The target, a PTS EIIA type-2 domain-containing protein, poses a mixed chemical problem. Across the helices, strands and loops of this site, aromatic and aliphatic side chains lie among glutamates and lysines, so an antibody Fv has to cover nonpolar surface while leaving the charges either paired or wet. The structures and binding effects here are computed rather than measured, and they may be mistaken.

Target sequence: MFQKEDIYLDVDAKNYIELFEKMAKVFKEKRYVKETYLKSVLEREKKYPTGFEFDGYNIGLPHTDAEHISVQKIILIRLKNEIEYREVVTNKKIPIKIFIMLLIKNGEDQTTILGKLIEIIGEKEFYRKVSEAKKVEDLKELYE

Starting Fv: VH: DVQLQESGPSLVKPSQTLSLTCSVTGDPVSGFRSSWIRKFPGNRLEYMGYVNAFGSTIYNPSLKSRISITRDTSKNQYYLDLNSVTTEDTATYYCANSMGAYWGQGTLVTVSA VL: DIVLTQSPATLSVTPGNSVSLSCRASQSVYILLHWYQQKSHESPRLLIKYGSTLLSGIPSRFRGRGRGTRFRLSINSVETEDFGMYFCQQALEDIPTFGGGTKLEIK

Here is the predicted structure of the unmutated complex.
């Protein structure tokens, strides 16, 4: 599901706007996204929060419409510090340190990919492995 | 804490427009997805639609062009208009925040001649 | 539309006994299924999100399980305040759908 080059550890961001700005710059340099991506994902997150609160941990799943995507990618991000985010069902404020940014090129696949990914992140073992990793190579079972 | 309260008529005649108001306290209405959900006799729930934080609407296809959901951020309220009602629209109407995390008390609307 | 079928329609139980309620989806909803409780004269209350995640303040005797098309809500040692209607809701689609509900009543 993941590629080694699409796993980012210890990213510094004070809030989700800064996170999205930093990652959009990276995605543009790699030609994963179109120039319209940053504005679109910021607007979508505000309209439709993507924070998921599980038992004892939280994960963000920011994504936007396929028209802004050039290359389909699933990007795993761990921040240095938790930031404020919004929970998808309740809209309450929750702290989140781990994000998966979805770049889905075919809109017809979005529901299926998102649903399968939510099942994976709903397992505590996934969160534990990502949280405890010291380097990307500690997560080789995610990309091999 | 978000609180929601429905208001409007309890009796509407067939072919008229059913109009309800949801008054919101605790948070701005523009900060949440503002939903209408109804419960028919026999306990069937139907999610009618919502207006999002930017004022865009999404409606249940089963209600087609009969439904309109609007808001007034200065009054911290949002509204349901359901056109051309029939007795099949008799239900308890709820306003709800987000996906249905916070619900109003509900208001029974009877459609009868 | 995704159809949710809840069974049984009515479940009679003596307080202190345990019960299990079923929700079946017409197609996979992954874990995007939520459970609501509605007591007499009250509004629905969200109990469980994402199939198994208990909301804050909900007693631990409630437990959700399942993924895909088959979900269950369990109540260990039912208490008198637990009687009422229980609804499942899928949130995979932009417009959610609800199950027909299960009425939990005193035996």
């Amino acid at each position: 599901m993941f590629q080694k080059e699409d796993i980012y550890l210890d990213v510094d961001a004070k809030n989700y706007i800064e996170l999205f700005e930093k990652m959009a710059k990276v995605f543009k340099e790699k030609r994963y996204v179109k120039e319209t991506y940053l504005k679109s994902v910021l607007e979508r997150e505000k309209k439709y929060p993507t924070g998921f609160e599980f038992d004892g941990y939280n994960i963000g799943l920011p994504h936007t419409d396929a028209e802004h995507i050039s290359v389909q990618k699933i990007i795993l991000i761990r921040l240095k510090n938790e930031i404020e985010y919004r929970e998808v069902v309740t809209n309450k404020k929750i702290p989140i340190k781990i994000f998966i940014m979805l770049l889905i090129k075919n809109g017809e696949d979005q529901t299926t990919i998102l649903g399968k990914l939510i099942e994976i992140i709903g397992e505590k073992e996934f969160y534990r492995k990502v949280s405890e990793a010291k380097k990307v190579e500690d997560l080789k079972e995610l990309y091999e | 804490d978000v609180q929601l309260q429905e208001s409007g008529p309890s009796l509407v005649k067939p072919s008229q427009t059913l109009s309800l108001t949801c008054s919101v306290t605790g948070d701005p209405v523009s900060g949440f997805r503002s939903s209408w959900i109804r419960k028919f006799p026999g306990n069937r729930l139907e999610y009618m639609g919502y207006v999002n934080a930017f004022g865009s609407t999404i409606y249940n296809p089963s209600l087609k062009s009969r439904i309109s959901i609007t808001r007034d951020t200065s009054k911290n309220q949002y509204y349901l208009d359901l056109n051309s009602v029939t007795t099949e629209d008799t239900a308890t109407y709820y306003c709800a925040n987000s996906m249905g995390a916070y619900w109003g008390q509900g208001t029974l609307v009877t459609v009868s001649a | 539309d995704i159809v949710l079928t809840q069974s049984p329609a009515t479940l009679s139980v003596t307080p202190g006994n345990s019960v299990s309620l079923s929700c079946r989806a017409s197609q996979s909803v992954y874990i995007l299924l939520h459970w609501y409780q509605q007591k007499s004269h009250e509004s629905p209350r969200l109990l469980i999100k994402y199939g198994s995640t208990l909301l804050s303040g909900i007693p631990s005797r409630f437990r959700g399980r399942g993924r895909g098309t088959r979900f269950r809500l369990s109540i260990n040692s039912v208490e008198t305040e637990d009687f009422g209607m229980y609804f499942c809701q899928q949130a995979l689609e932009d417009i959610p759908t609800f199950g027909g509900g299960t009425k939990l009543e005193i035996k």

Residues are numbered sequentially along each chain, not by an antibody scheme. Each step is made on the best design so far, the template, and judged against it.

The first step pairs heavy-chain G31->T with light-chain K49->H and is predicted to diminish binding sharply. In the template, the CDR-H1 glycine makes a backbone hydrogen bond to target N91, while the framework lysine forms salt bridges with target E53 and E87. The variant cannot be placed reliably. A shorter, mostly neutral histidine would probably serve those carboxylates poorly, though threonine may also restrict the loop. The template stays.

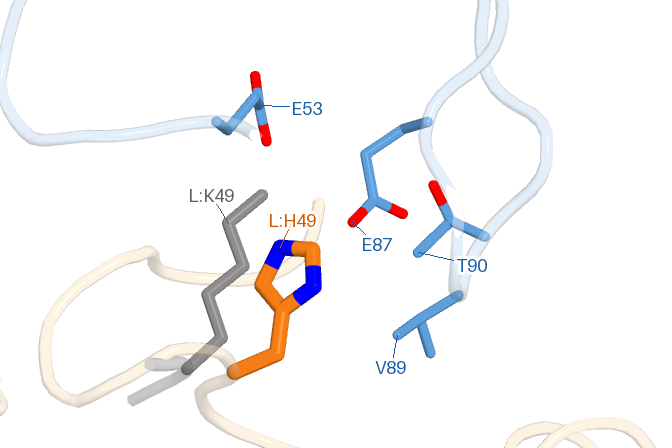
Light-chain K49->H, with the old side chain gray, the new one orange, and target E53, E87, V89 and T90 blue. These views use one predicted model apiece and draw its polar contacts as dashes; some don't hold up in repeat predictions, and the text doesn't count them.

Heavy-chain R33->Y and M99->Q together are predicted to boost binding. In CDR-H1 the arginine lay against target Y48, whereas the tyrosine only grazes target N91; in CDR-H3, glutamine keeps methionine's contact with target V89. Heavy-chain F32 now reaches target T90, and heavy-chain A53 and F54 meet target R44, while a few other contacts lapse. Removing a positive charge near the target's R44 and K47 may help, but neither substitution is tested alone. Both enter the template.

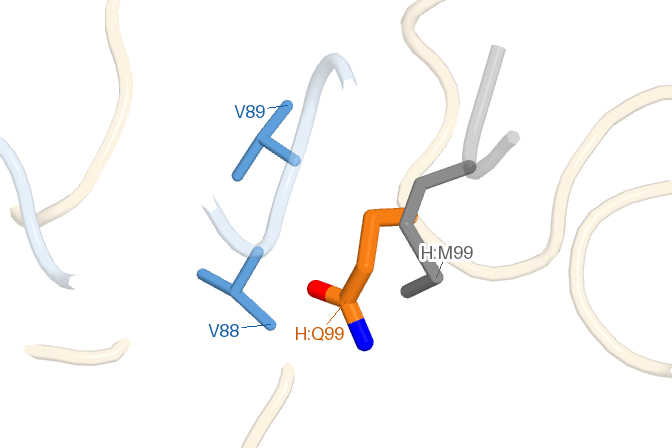
Heavy-chain M99->Q beside target V88 and V89.

Next come heavy-chain S30->R and light-chain Y30->F, which are predicted to diminish binding greatly. The CDR-H1 position has no lasting contact as either residue. In CDR-L1, phenylalanine still lies along the target helix at G115, K116 and E119, and adds T112, but heavy-chain F32 and A53 lose contacts. The missing hydroxyl or the added charge could be responsible; the contacts do not decide between them.

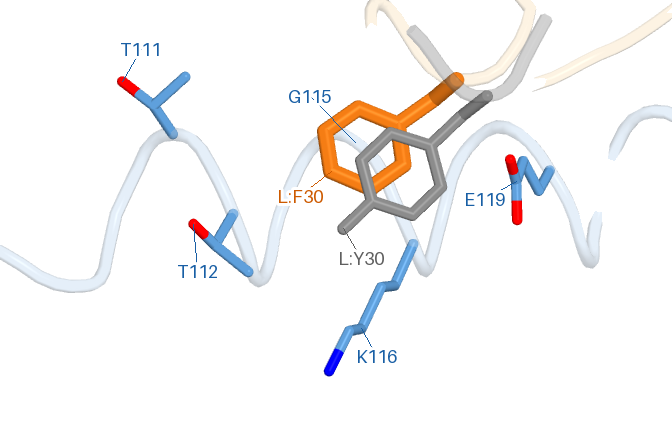
Light-chain Y30->F with target T112, G115, K116 and E119.

Combining heavy-chain A53->D with light-chain Y30->N is predicted to diminish binding severely. The CDR-H2 alanine sits against target R44 and Y48, and the CDR-L1 tyrosine covers a stretch of helix. No dependable pose emerges for the variant. Aspartate might seem a natural partner for the arginine, but burying it could be costly, and asparagine offers the helix much less surface than a ring does.

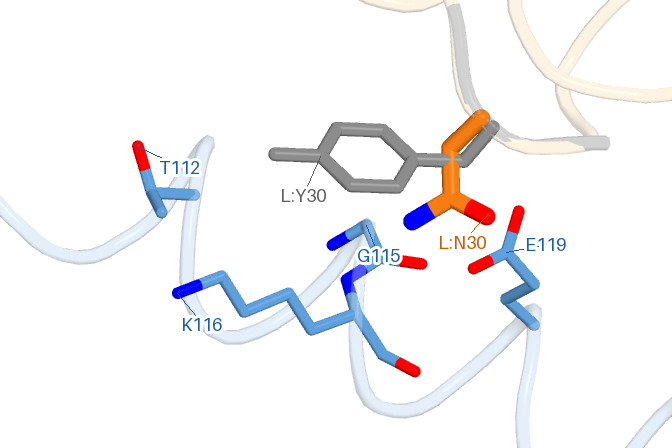
Light-chain Y30->N, overlaid on the template's pose, near target T112, G115, K116 and E119.

With heavy-chain A101->W and light-chain T53->R, predicted binding is greatly diminished. The CDR-H3 alanine fits against target V89 and T90, and the CDR-L2 threonine against target F54. Both replacements are much bigger, so crowding is a reasonable guess, even with acidic target residues near the arginine. The modelled complex is too uncertain to confirm it.

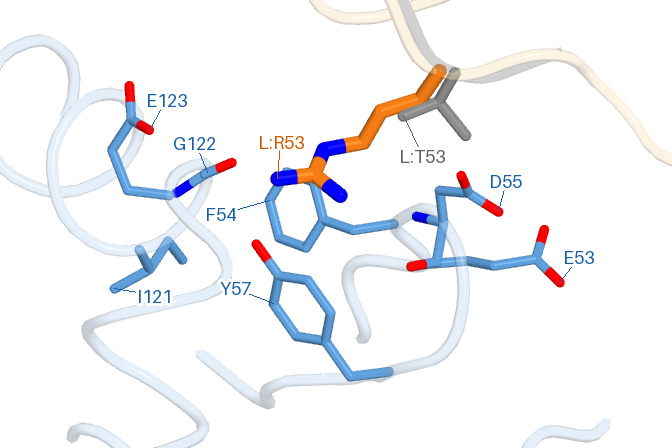
Light-chain T53->R, overlaid on the template's pose, among target E53, F54, D55 and E123.

The step to light-chain Y50->D and L55->M, both in CDR-L2, is predicted to diminish binding drastically. The tyrosine rests on a hydrophobic patch formed by target F52, F54 and V89, while the leucine makes no regular contact. The variant has no trustworthy placement. Suspicion falls on the aspartate, which removes the ring and would bring a negative charge close to target E53 and E87.

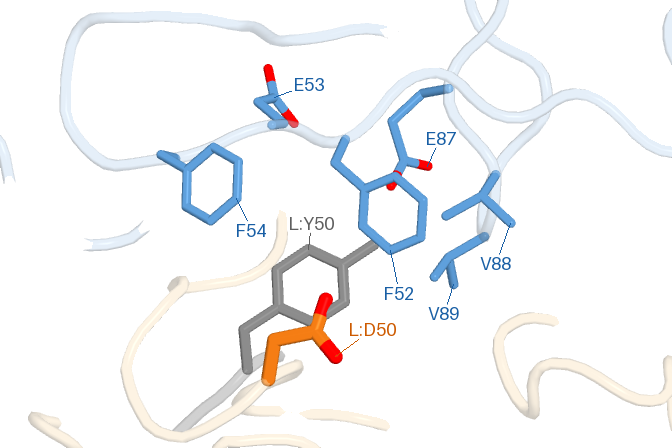
Light-chain Y50->D with target F52, E53, F54, E87 and V89.

Two tyrosines change in heavy-chain Y50->R and Y102->K, a pair predicted to diminish binding substantially. The first, in CDR-H2, only brushes target Y48, but the second, in CDR-H3, lies against target T90 and hydrogen-bonds to its backbone. Neither basic replacement holds a contact, and heavy-chain F32 and A53 lose packing too. Losing the hold on T90 plausibly contributes, as might extra positive charge facing a lysine-rich surface.

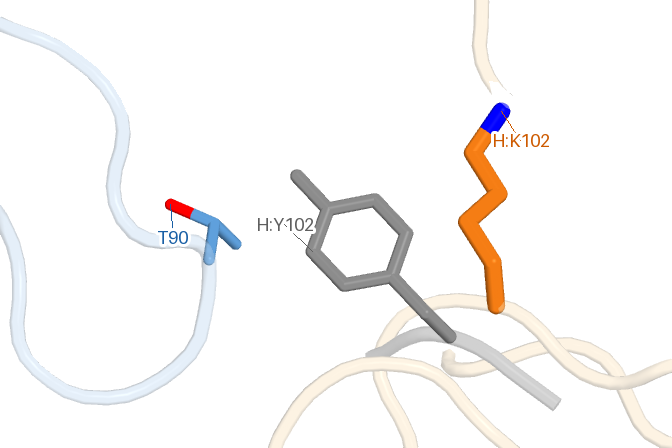
Heavy-chain Y102->K next to target T90.

On its own, light-chain I31->V is predicted to diminish binding by a wide margin. This CDR-L1 residue touches target I118 and E119 both before and after, and the only contact lost is a distant one, between heavy-chain A53 and target R44. Isoleucine's extra carbon may fill the space against the helix more snugly, but the contacts do not explain so large an effect.

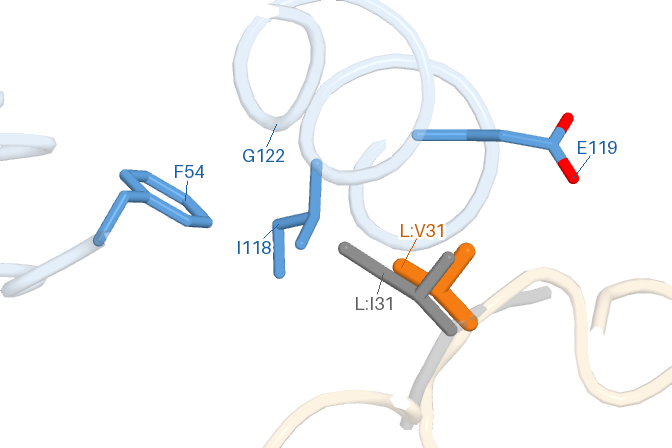
Light-chain I31->V with target F54, I118, E119 and G122.

Another single substitution, light-chain Y50->M, is predicted to diminish binding steeply. Where tyrosine spans target F52, F54 and V89, methionine reaches only F52. The Fv shifts, with heavy-chain Y33 and N52 engaging target Y48 as heavy-chain F32 and A53 give up contacts. Hydrophobicity alone therefore seems insufficient here, and a broad, rigid ring probably seats the light chain in a way a flexible side chain cannot.

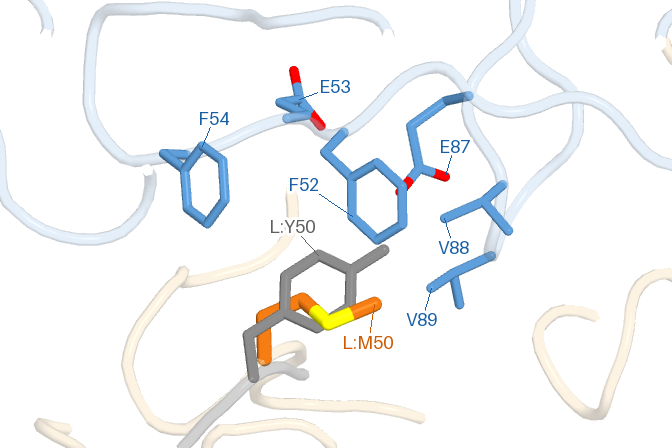
Light-chain Y50->M shown with target F52, F54, E87 and V89.

Heavy-chain G100->L, in CDR-H3, is predicted to boost binding. Neither glycine nor leucine touches the target consistently, so the effect appears indirect. Heavy-chain F54 trades target R44 for K47, heavy-chain A53 leaves target R44 and Y48, and light-chain K49 gains packing against target E53. Leucine may stiffen the loop or fill space within the Fv, though these contacts establish neither. It is carried into the template.

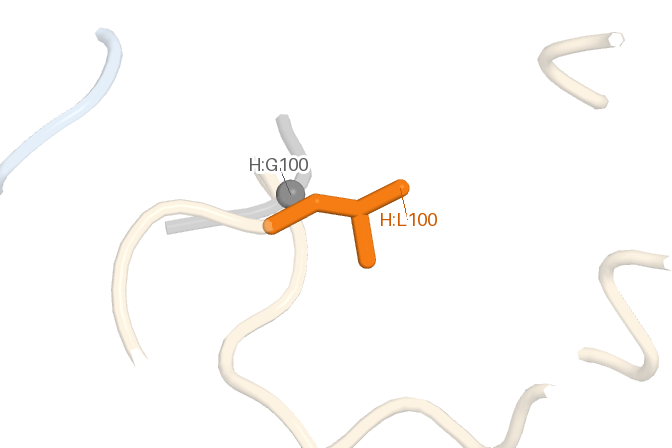
Heavy-chain G100->L, with no target residue near enough to draw.

Heavy-chain F32->G arrives with light-chain L92->Y, and the two are predicted to diminish binding strongly. In this template the CDR-H1 phenylalanine has no persistent contact, nor does the glycine, and the CDR-L3 position meets target T111 as either leucine or tyrosine. The contacts thus offer no explanation. Glycine might loosen a loop that the ring supported, or tyrosine might fit the helix less well.

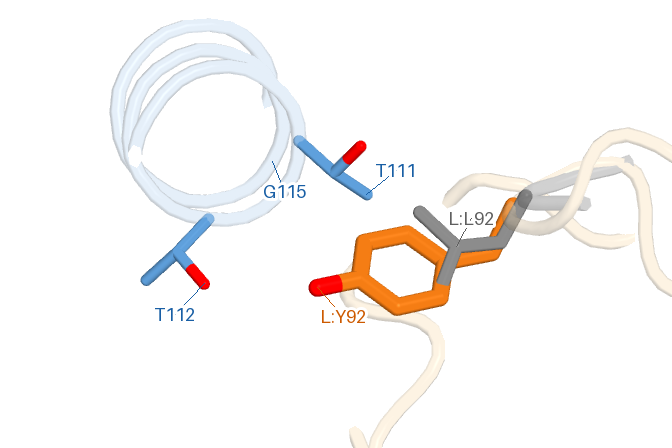
Light-chain L92->Y beside target T111, T112 and G115.

Making heavy-chain Y102->Q alongside light-chain Y50->L is predicted to diminish binding severely. The heavy-chain tyrosine holds target T90, and the light-chain one now hydrogen-bonds to target E87 as well as covering the hydrophobic patch. The variant finds no convincing position. Each tyrosine combines a flat surface with a polar tip, and glutamine and leucine presumably each supply only part of that.

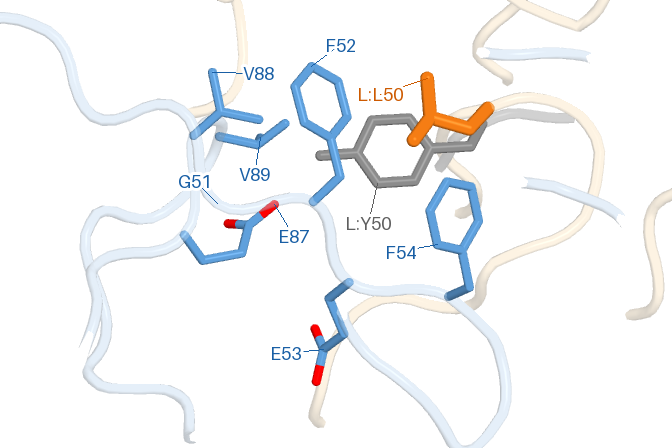
Light-chain Y50->L among target F52, E53, F54, E87 and V89.

The lone substitution heavy-chain I58->G is predicted to diminish binding. This CDR-H2 position makes no sustained contact in either form, and the one visible change is that light-chain K49 stops packing against target E53. Replacing a branched side chain with glycine may weaken the structure supporting the loop, an effect that target contacts would not show directly.

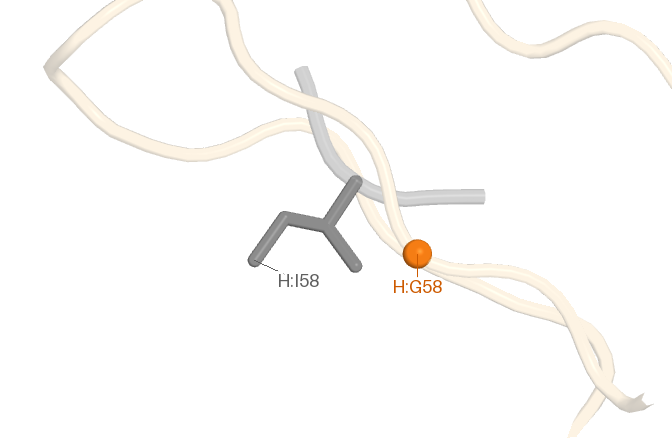
Heavy-chain I58->G, with no target residue within drawing range.

Light-chain Y50->V and L92->H, taken together, are predicted to diminish binding greatly. They replace the ring on the hydrophobic patch and the leucine against target T111, and the resulting pose is too uncertain to read. Valine is probably too short to span the patch, and its side chain cannot hydrogen-bond to target E87. The more polar histidine may add a cost of its own.

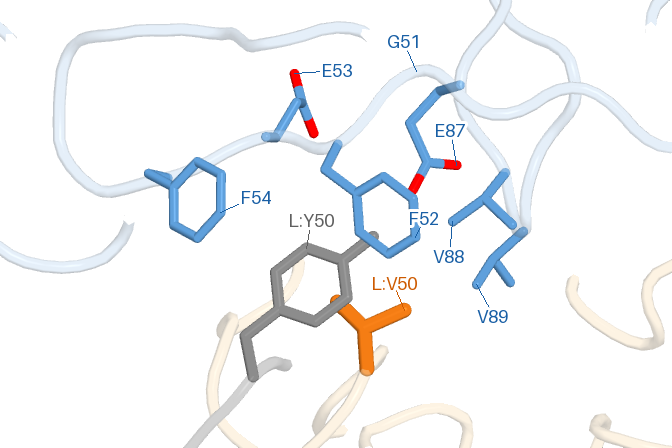
Light-chain Y50->V near target F52, F54, E87 and V89.

For heavy-chain Y102->N with light-chain Y50->A, the prediction is sharply diminished binding. No reliable complex is obtained. Asparagine may not reach the backbone of target T90 as tyrosine does, and alanine would leave most of target F52, F54 and V89 uncovered. As with the earlier substitutions at these two positions, their shares cannot be separated.

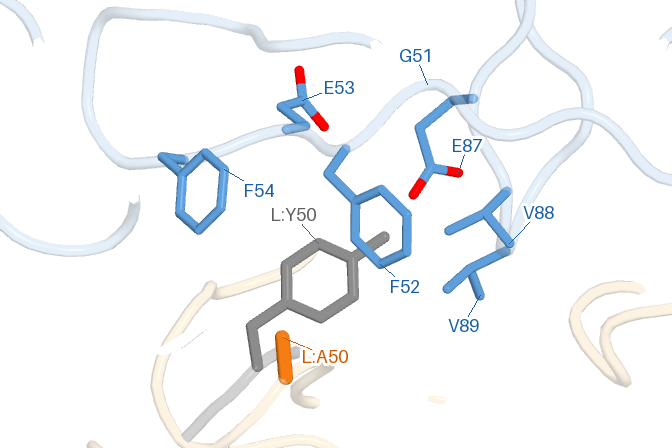
Light-chain Y50->A alongside target F52, F54, E87 and V89.

Heavy-chain N52->K and light-chain L32->S are predicted to boost binding. The CDR-H2 asparagine hydrogen-bonded to target Y48 and the CDR-L1 leucine lay against target I118; their replacements only skim those residues. Around them, however, the backbones of heavy-chain G31 and V51 now hydrogen-bond to target Y48, and heavy-chain F32 meets target P49. Some packing is lost, including that of light-chain Y50 on target F54. Giving up two direct contacts may let the loops settle better around Y48, though neither substitution can be credited alone. Both join the template.

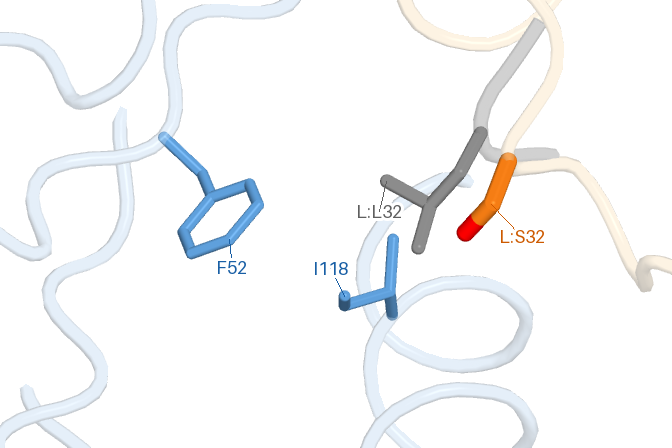
Light-chain L32->S with target F52 and I118.

Heavy-chain S34->T plus light-chain L92->V is predicted to diminish binding substantially. In CDR-H1, serine's glancing contact with target Y48 disappears, and in CDR-L3 valine hardly reaches target T111. Heavy-chain S30 gains hydrogen bonds to target K46 and N91, but heavy-chain G31 loses its bond to target Y48, and heavy-chain F32 leaves target P49 and T90. Threonine's added methyl may displace the loop, while valine may simply be too short.

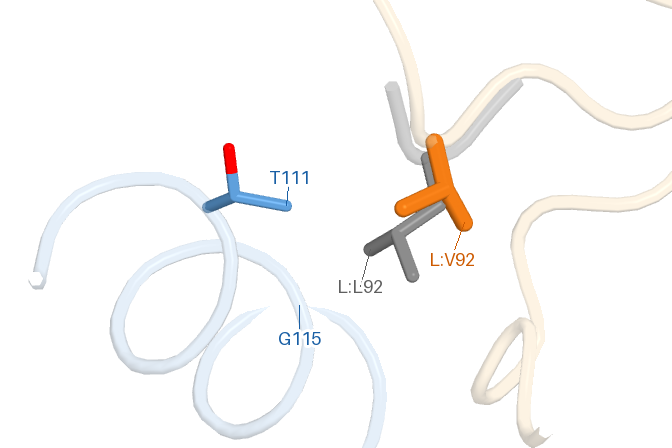
Light-chain L92->V beside target T111 and G115.

The best design overall carries heavy-chain R33->Y, N52->K, M99->Q and G100->L, with light-chain L32->S. Together they are predicted to boost binding greatly over the starting Fv, and the interface is modelled with confidence.

Final Fv: VH: DVQLQESGPSLVKPSQTLSLTCSVTGDPVSGFYSSWIRKFPGNRLEYMGYVKAFGSTIYNPSLKSRISITRDTSKNQYYLDLNSVTTEDTATYYCANSQLAYWGQGTLVTVSA VL: DIVLTQSPATLSVTPGNSVSLSCRASQSVYISLHWYQQKSHESPRLLIKYGSTLLSGIPSRFRGRGRGTRFRLSINSVETEDFGMYFCQQALEDIPTFGGGTKLEIK

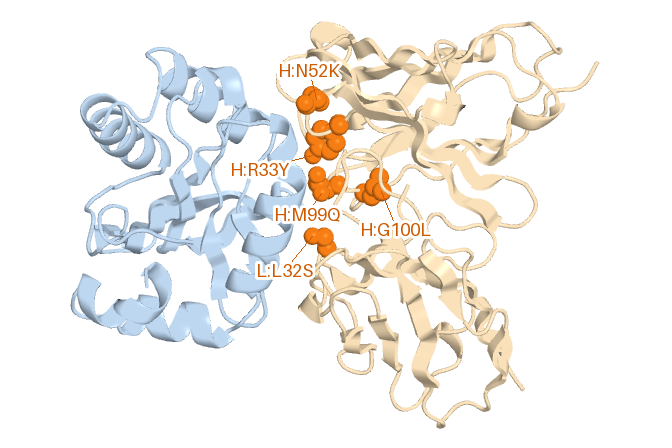
The whole final complex, with the target pale blue, the Fv pale orange, and side chains that differ from the start as orange spheres.

On the light chain, the predictions favor tyrosine at position 50, finally lying against target F52 and I118, and isoleucine at 31, against target I118 and E119. These have the clearest support, since a single substitution at either is very costly. The favored design also keeps light-chain Y30 and L92 along the target helix and a small T53 against target F54, although that evidence comes from paired substitutions. Basic framework residues answer the acids: light-chain K49 pairs with target E53 and E87, and light-chain R67, never varied, with target E119 and E123.

On the heavy chain, the predictions favor loops that offer the backbones of G31 and V51 to target Y48, with aromatic F32 and F54 and a small A53 packed nearby. Across target V88 to T90 they favor heavy-chain Q99, a compact A101 and the ring and hydroxyl of Y102, with leucine rather than glycine at 100. They argue against trading interface tyrosines for smaller or charged residues and against introducing glycine, even away from the target; more tentatively, they disfavor bulk or charge at the snug alanines. Even conservative substitutions can carry large predicted costs here, while a direct contact can be worth surrendering when the neighboring loops gain others.